# An antibody Fv against a putative lactoylglutathione lyase relative

The starting design is an antibody Fv modelled against a largely helical patch on its target, a putative Actinomycetes enzyme related to lactoylglutathione lyase. Every structure and effect on binding here is computed, not measured.

Target: MTHLFRVVVSTGSLPRALTFYGDLLGLPVAASGGGLATLTAGDGLSVLLHERASAPSDTSVAASFVVAGLDDVVARWSAGGGAVVDPPAAQPWGERMAVVRDPDGHLVCLVDAG

Starting design: VH: QVQLQESGPGLVKPSETLSLTCTVSGFSVSNYALHWVRQAPGKGLEWLGVIMQNGKTLYNTPFTSRLTISVDTSKNQFSLKLSSVTAADTAVYYCARVTFYTFDHWGQGTLVTVSS VL: EIVLTQSPDFQSVTPKEKVTITCRASQSVGSSLHWYQQKPDQSPKLLIKHASELVSGIPSRFSGSGSGTDFTLTINSLEAEDAATYYCQQAYSTEWTFGQGTKLEIK

Co-folded model of the target and the binder:
Amino acid sequence: MTHLFRVVVSTGSLPRALTFYGDLLGLPVAASGGGLATLTAGDGLSVLLHERASAPSDTSVAASFVVAGLDDVVARWSAGGGAVVDPPAAQPWGERMAVVRDPDGHLVCLVDAG
Amino acid sequence: QVQLQESGPGLVKPSETLSLTCTVSGFSVSNYALHWVRQAPGKGLEWLGVIMQNGKTLYNTPFTSRLTISVDTSKNQFSLKLSSVTAADTAVYYCARVTFYTFDHWGQGTLVTVSS
Amino acid sequence: EIVLTQSPDFQSVTPKEKVTITCRASQSVGSSLHWYQQKPDQSPKLLIKHASELVSGIPSRFSGSGSGTDFTLTINSLEAEDAATYYCQQAYSTEWTFGQGTKLEIK
């Protein structure tokens, strides 16, 4: 059965990507080395950070992550100089979410755990 | 060229309000998180607080009742007000820009002395 | 509050020697630990970001290492211009803190 296994994020700086995905979003680092880092994202899913040339994802693809304390996560990102595209707000479909740019300008959706 | 410059009175009396302005060039105050840091003479660096792009602020806990950080986008400036000052507030005050959790540009600093 | 404790507070050093400065966090800060140099009557200058990333334009004799609670700044072959005070800084928590500083002087 086909299933989602991994999302690959291209980053120009592995340390900066680890700050966002590992420290801010709280994804545990499972392995790192050779310009790569694998973070666990629950239920057999992973995020692979790959240090290489990177361009913003813009309107192509955006990953969504459920986070605890959405307002606090976005405030910590913004205080660190991170870009917030859409601040935390309720959506017509019942989610409360924000849109940010990660360190490489990729759009990332953050959904409040509730 | 990114530049930050602090300005304001160098002498403030105890119990009064310390007021400083940071004038920036080379970027817009509306696009960055903007911080204040101080350094008492012969002492280390102390983070005071930040104003974020959306106008919200975070203050270091000892200062939450006395500190106000604000922005004036029309003048490309942001400001610090610290009320009820004492001699313990004598310090060099820096404004600084943050890019990705680091202070990448600092003002030259301005000494403010609290003395009667 | 996350307290950063630097060691040593002060060190008198000879040019060309290797110098090691440590920073210990009271709780884990991941890799969110940064190093600054401050010369007398000057603003701080960023040296190392995210524990180990050398800032463009900083001499390669400077390096950083560590994660979690224990971090090290190394100056591999000290030069006279490196006489300064060095600070570590964390931005992991909502309250940003600096270490107390390490002053290096030339013998």
């Amino acid at each position: 059965m086909t299933h989602l296994f991994r999302v690959v994020v291209s980053t120009g700086s592995l340390p900066r990507a680890l700050t966002f995905y590992g420290d801010l979003l709280g994804l545990p680092v499972a392995a790192s080395g050779g310009g790569l880092a694998t973070l666990t994202a629950g239920d057999g899913l992973s995020v692979l950070l790959h240090e290489r040339a990177s361009a913003p994802s813009d309107t192509s693809v955006a990953a969504s992550f459920v986070v605890a304390g959405l307002d606090d996560v976005v405030a910590r990102w913004s205080a660190g100089g991170g870009a917030v595209v859409d601040p935390p707000a309720a959506q017509p479909w019942g989610e409360r979410m924000a849109v940010v740019r990660d360190p490489d300008g990729h759009l990332v959706c953050l959904v409040d755990a509730g | 060229q990114v530049q930050l410059q602090e300005s304001g009175p160098g002498l403030v009396k105890p119990s009064e309000t310390l007021s400083l302005t940071c004038t920036v060039s080379g970027f817009s105050v509306s696009n960055y998180a903007l911080h204040w840091v101080r350094q008492a003479p012969g002492k280390g660096l102390e983070w005071l607080g930040v104003i974020m792009q959306n106008g919200k602020t975070l203050y270091n806990t000892p200062f939450t009742s006395r500190l106000t950080i604000s922005v004036d986008t029309s003048k490309n400036q942001f400001s610090l007000k610290l009320s009820s000052v004492t001699a313990a507030d004598t310090a060099v005050y820096y404004c600084a820009r943050v890019t990705f959790y680091t202070f990448d540009h600092w003002g030259q600093g301005t000494l403010v002395t609290v003395s009667s | 509050e996350i307290v950063l404790t630097q060691s040593p507070d002060f060190q008198s050093v000879t040019p060309k020697e290797k110098v090691t400065i440590t920073c210990r966090a009271s709780q884990s800060v991941g890799s969110s630990l940064h190093w600054y140099q401050q010369k007398p009557d000057q603003s701080p200058k960023l040296l190392i970001k995210h524990a180990s990333e050398l800032v463009s334009g900083i001499p390669s004799r400077f390096s950083g290492s560590g994660s979690g609670t224990d971090f090290t700044l190394t100056i591999n072959s000290l030069e006279a211009e490196d006489a300064a005070t060095y600070y570590c800084q964390q931005a992991y928590s909502t309250e940003w803190t600096f270490g107390q500083g390490t002053k290096l002087e030339i013998k």

Binder residues carry H: (heavy) or L: (light), target residues have no prefix, and numbering is sequential along each chain.

The heavy chain and L:Trp96 surround the end of a target helix, Ala75 to Gly80, where H:Phe100 and H:Tyr101 form backbone hydrogen bonds with Gly80. The light chain also meets a neighboring helix bearing Pro15, Arg16 and Asp23. Each design is compared with the reference, the best one so far.

## Heavy-chain loops at the helix end

Is predicted binding diminished in the H:Thr99→Ile design? No, it is about the same, and the start remains the reference. Both side chains only graze Gly80 from CDR-H3, so the extra hydrophobic surface probably finds little to cover.

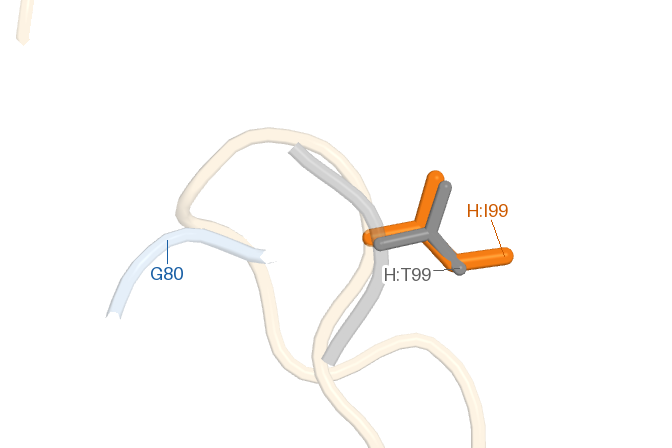
H:Thr99→Ile beside Gly80, with the old side chain gray, the new one orange and the target blue. Only one of the repeated predictions is pictured each time, with dashes for its possible hydrogen bonds; the text counts only contacts that most of the models share.

Is it correct to say that H:Leu58→Trp outperforms the reference? No; it is predicted to underperform. The CDR-H2 leucine just brushes Ala79, and the tryptophan design cannot be placed reliably. The large ring may lack room.

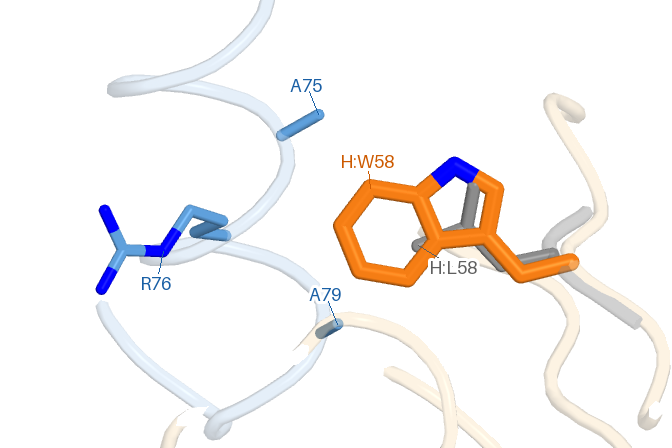
H:Leu58→Trp with Ala75, Arg76 and Ala79.

Is H:Phe100→Trp an upgrade for binding? No, it's a predicted downgrade. This CDR-H3 phenylalanine nestles among Arg16, Thr19, Trp77 and Pro103. With tryptophan the pose becomes uncertain, suggesting that the site cannot take a larger ring.

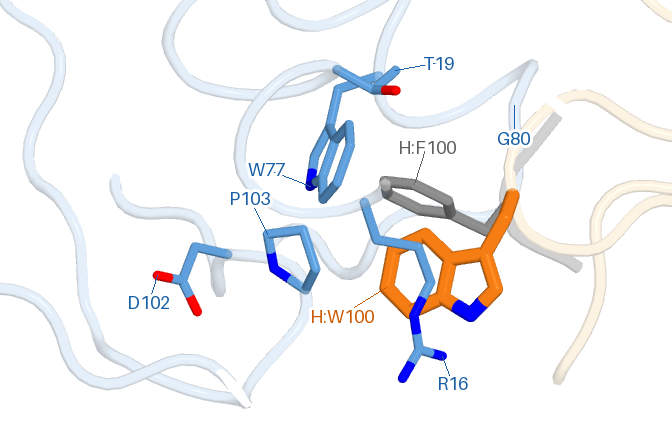
H:Phe100→Trp among Arg16, Thr19, Trp77 and Pro103.

Is binding diminished by H:Met52→His/H:Val98→Thr? Yes, it is predicted to weaken. The CDR-H2 methionine lies across Ala75, Ser78 and Ala79, while the CDR-H3 valine covers Gly80. No dependable pose emerges for the pair. Polar replacements may suit this mostly nonpolar surface poorly, though neither swap can be blamed alone.

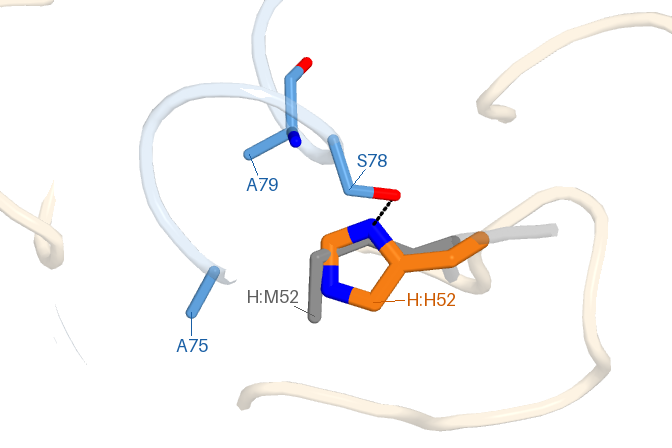
H:Met52→His beside Ala75, Ser78 and Ala79.

## The CDR-L3 and CDR-H2 flanks

Is it correct to say that L:Tyr92→Arg outperforms the reference? No; computed performance is on par, and tyrosine stays. Arginine keeps the CDR-L3 packing against Asp23 and adds a salt bridge to it. The cost of stripping water from the charges may cancel their attraction.

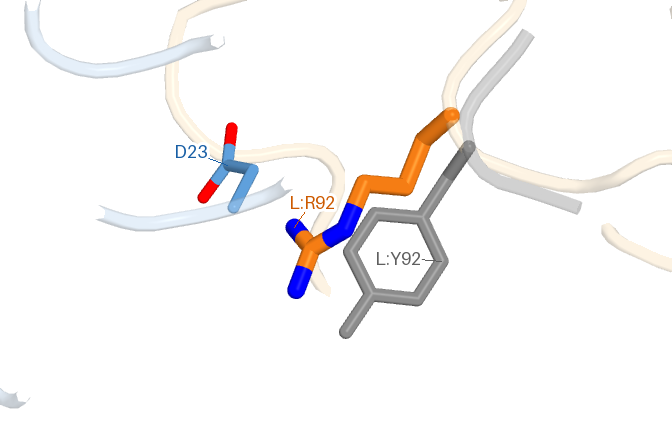
L:Tyr92→Arg next to Asp23.

Is H:Val50→Tyr/H:Gln53→Trp an upgrade? No, it's a modelled downgrade. In CDR-H2, the valine skims Ala79, and the glutamine hydrogen-bonds to Ser78 and the Gly82 backbone. The new design has no clear placement. Added bulk or loss of the glutamine's amide could be responsible.

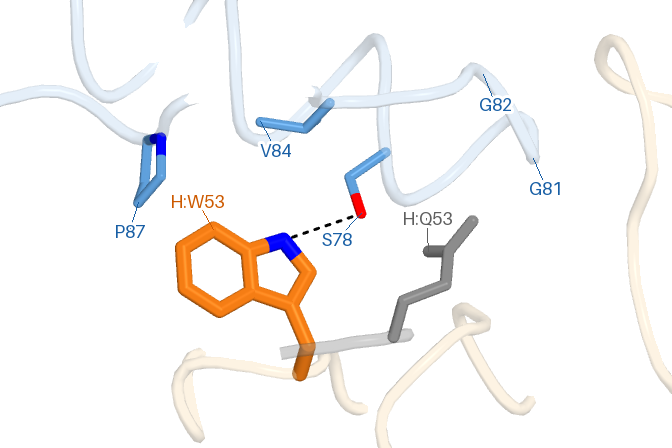
H:Gln53→Trp near Ser78, Gly81 and Gly82.

## Around Ala79 and Gly80

Is predicted binding diminished by H:Tyr101→Phe? No; it is enhanced, and this design becomes the reference. The CDR-H3 ring still rests against Thr19, Trp77 and Gly80, and the backbone bond to Gly80 survives. Packing on Arg76 and a hydrogen bond to its backbone disappear, while H:Val50 settles onto Ala79 and L:Glu53 onto Pro15. Perhaps burying the hydroxyl costs more than its bond repays.

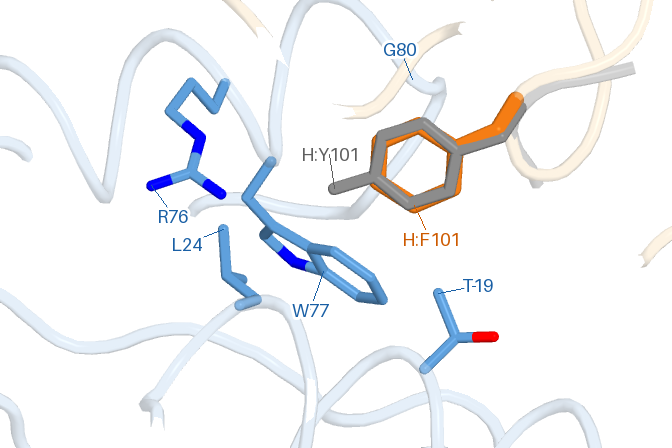
H:Tyr101→Phe among Thr19, Arg76, Trp77 and Gly80.

Does H:Thr99→Leu outperform this reference? No; predicted performance is on par, so threonine stays. Leucine lightly touches Gly81 as well as Gly80. Elsewhere, L:His50 gains packing on Pro15 and Arg16, H:Gln53 bonds to the Gly82 backbone, and L:Lys49 no longer sits near the like charge of Arg16. These changes may be offset as H:Phe100 loses Thr19 and L:Glu53 loses Pro15.

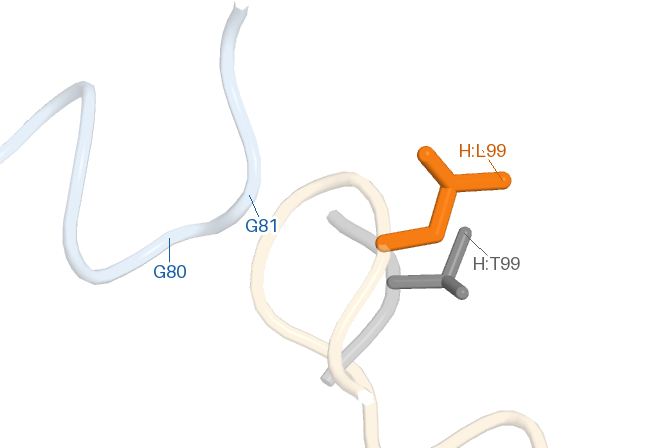
H:Thr99→Leu beside Gly80 and Gly81.

Is H:Val50→Tyr an upgrade on its own? No, it's a large predicted downgrade. The reference valine fits against Ala79, whereas tyrosine leaves the pose unresolved. Both designs carrying this swap are consistent with a space too tight for an aromatic ring.

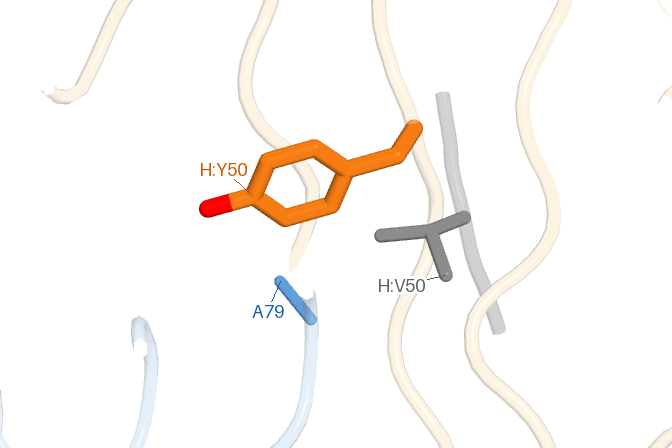
H:Val50→Tyr facing Ala79.

## Light-chain loops and their heavy-chain neighbors

Is binding diminished by L:Ser32→Arg? Yes, predicted binding falls sharply. The small CDR-L1 serine sits at the edge of Asp23, and the arginine design finds no convincing placement. An opposite charge is nearby, but the long side chain may not fit.

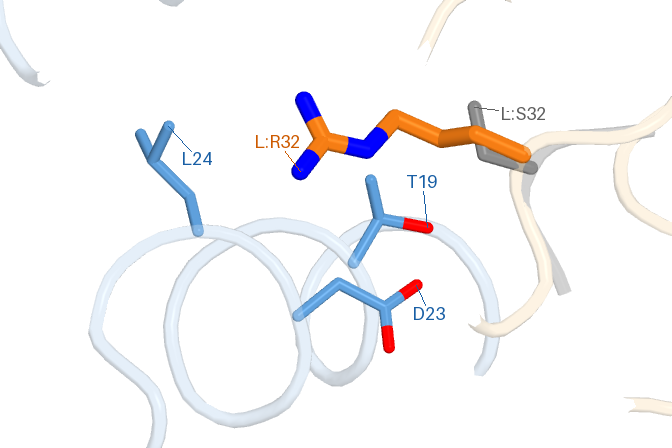
L:Ser32→Arg near Thr19, Asp23 and Leu24.

Is it correct to say that H:Thr99→Ser/L:Trp96→Val outperforms the reference? No; it is expected to bind less well. Serine grazes Gly80 as threonine does, but valine gives up the CDR-L3 tryptophan's hold on Ala79 and Gly80. H:Val50 also slips off Ala79, although H:Gln53 and L:Ser32 gain hydrogen bonds to Gly82 and Asp23, respectively. Lost packing is a plausible cause, but neither swap is tested alone.

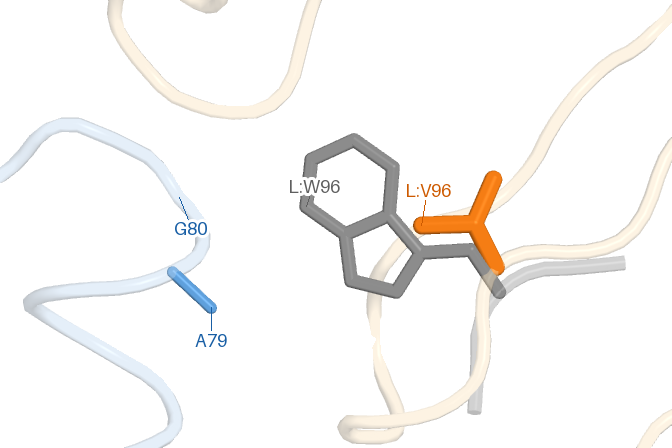
L:Trp96→Val beside Ala79 and Gly80.

Is L:Tyr92→Asn an upgrade? Yes, it's a predicted upgrade and becomes the reference. Tyrosine leans on Asp23 and bonds to Arg76 through its own backbone. Asparagine leaves Asp23, keeps that backbone bond and adds a side-chain hydrogen bond to Arg76. Its short amide seems well suited to the arginine, even though H:Gln53 loses its bond to Ser78.

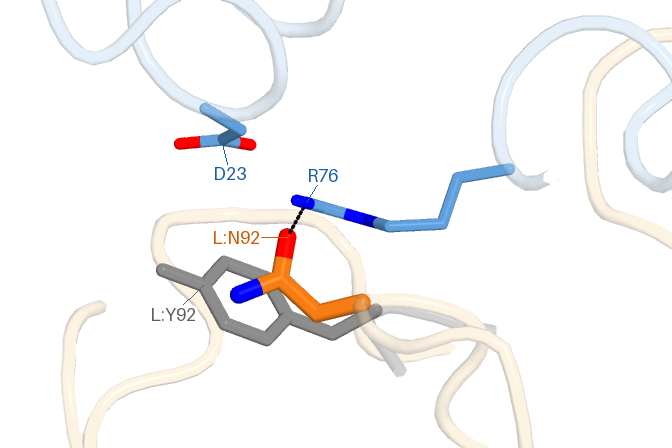
L:Tyr92→Asn with Asp23 and Arg76.

Is modelled binding diminished by H:His35→Trp/L:Trp96→Gly? Yes, greatly. The CDR-H1 histidine hydrogen-bonds to the Ala79 backbone, and the light-chain tryptophan covers Ala79 and Gly80. Replacing both leaves no trustworthy pose, possibly by crowding one side of the helix end and hollowing out the other.

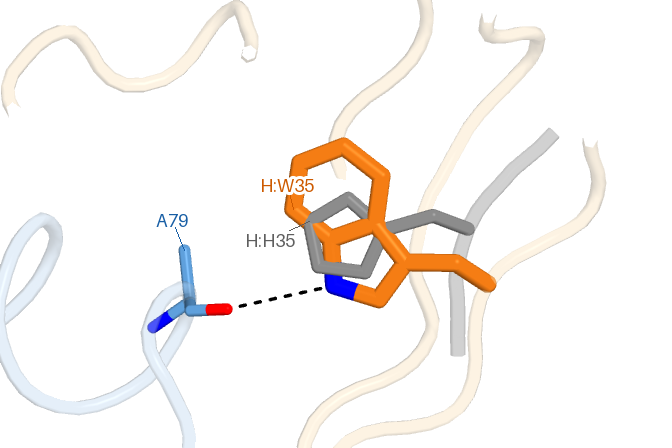
H:His35→Trp next to Ala79.

## CDR-H3 and CDR-L1 across the helices

Does H:Phe101→Leu/L:Ser31→Thr outperform the reference? No; it is predicted to underperform by a wide margin. The phenylalanine spans Thr19, Trp77 and Gly80, while the serine's backbone bonds to Asp23. Leucine may fill the flat ring's space poorly, but the new arrangement is too uncertain to separate the swaps.

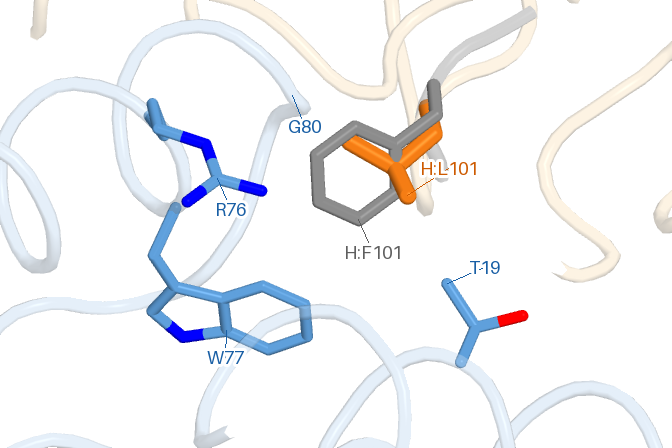
H:Phe101→Leu among Thr19, Arg76, Trp77 and Gly80.

Is H:Phe100→Ile/L:Ser31→Tyr an upgrade? Yes, it's a large predicted upgrade, and both swaps are kept. Isoleucine lets go of Thr19 but retains Arg16, Trp77, Pro103 and the backbone bond to Gly80. Tyrosine preserves the backbone bond to Asp23 and reaches the nonpolar Pro15 and Leu18. L:His50 now lies against Pro15, Arg16 and Thr19, while H:Leu58 leaves Ala75 and L:Asn92 loses its backbone bond to Arg76. Broader coverage of the Pro15 helix may explain the gain, but the credit belongs to the pair.

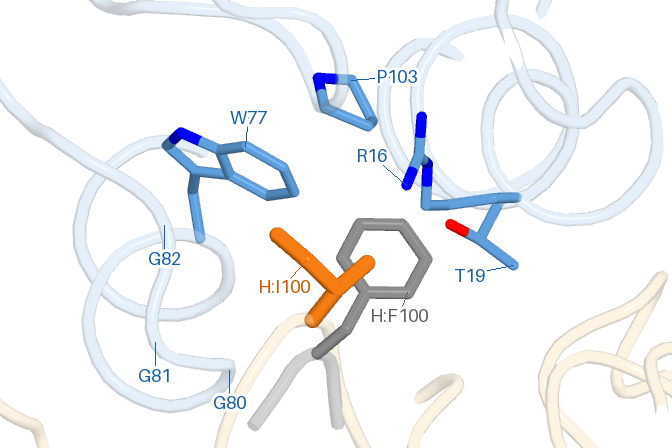
H:Phe100→Ile among Arg16, Thr19, Trp77, Gly80 and Pro103.

## What the target wants

The best design overall is this last one, carrying H:Phe100→Ile/H:Tyr101→Phe/L:Ser31→Tyr/L:Tyr92→Asn. It is predicted to bind far better than the start, with a confidently modelled interface.

Final design: VH: QVQLQESGPGLVKPSETLSLTCTVSGFSVSNYALHWVRQAPGKGLEWLGVIMQNGKTLYNTPFTSRLTISVDTSKNQFSLKLSSVTAADTAVYYCARVTIFTFDHWGQGTLVTVSS VL: EIVLTQSPDFQSVTPKEKVTITCRASQSVGYSLHWYQQKPDQSPKLLIKHASELVSGIPSRFSGSGSGTDFTLTINSLEAEDAATYYCQQANSTEWTFGQGTKLEIK

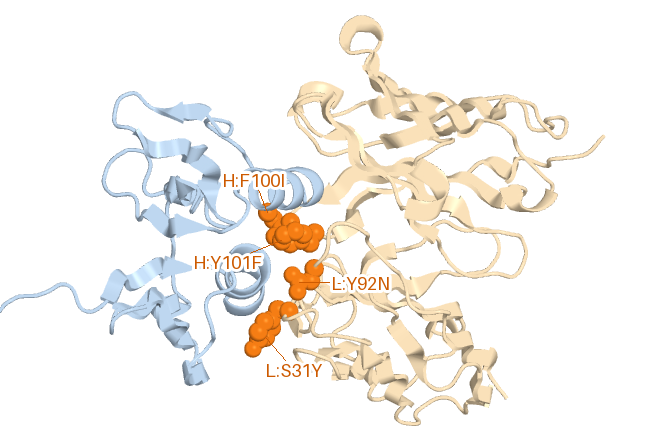
The final complex, with the target pale blue, the binder pale orange and side chains that differ from the start as orange spheres.

The predictions favor a snug, mostly nonpolar cup around Ala79 and Gly80, built from H:Ala33, H:Val50, H:Met52, H:Val98 and L:Trp96. H:His35, H:Gln53 and the CDR-H3 backbone hydrogen-bond to the target's backbone there. Between the helices, they favor phenylalanine at H:101, and branched, nonpolar isoleucine at H:100 when paired with an aromatic L:Tyr31 over Pro15 and Leu18. Beside Arg76, they prefer a short amide at L:92.

They disfavor bulky replacements at H:50, H:58 and L:32, as well as tryptophan at H:100. Designs that shrink L:Trp96 or make the cup more polar also fare worse, though that evidence comes from paired swaps. Extra hydrophobicity at H:99 and a salt bridge from L:92 to Asp23 bring no clear predicted benefit.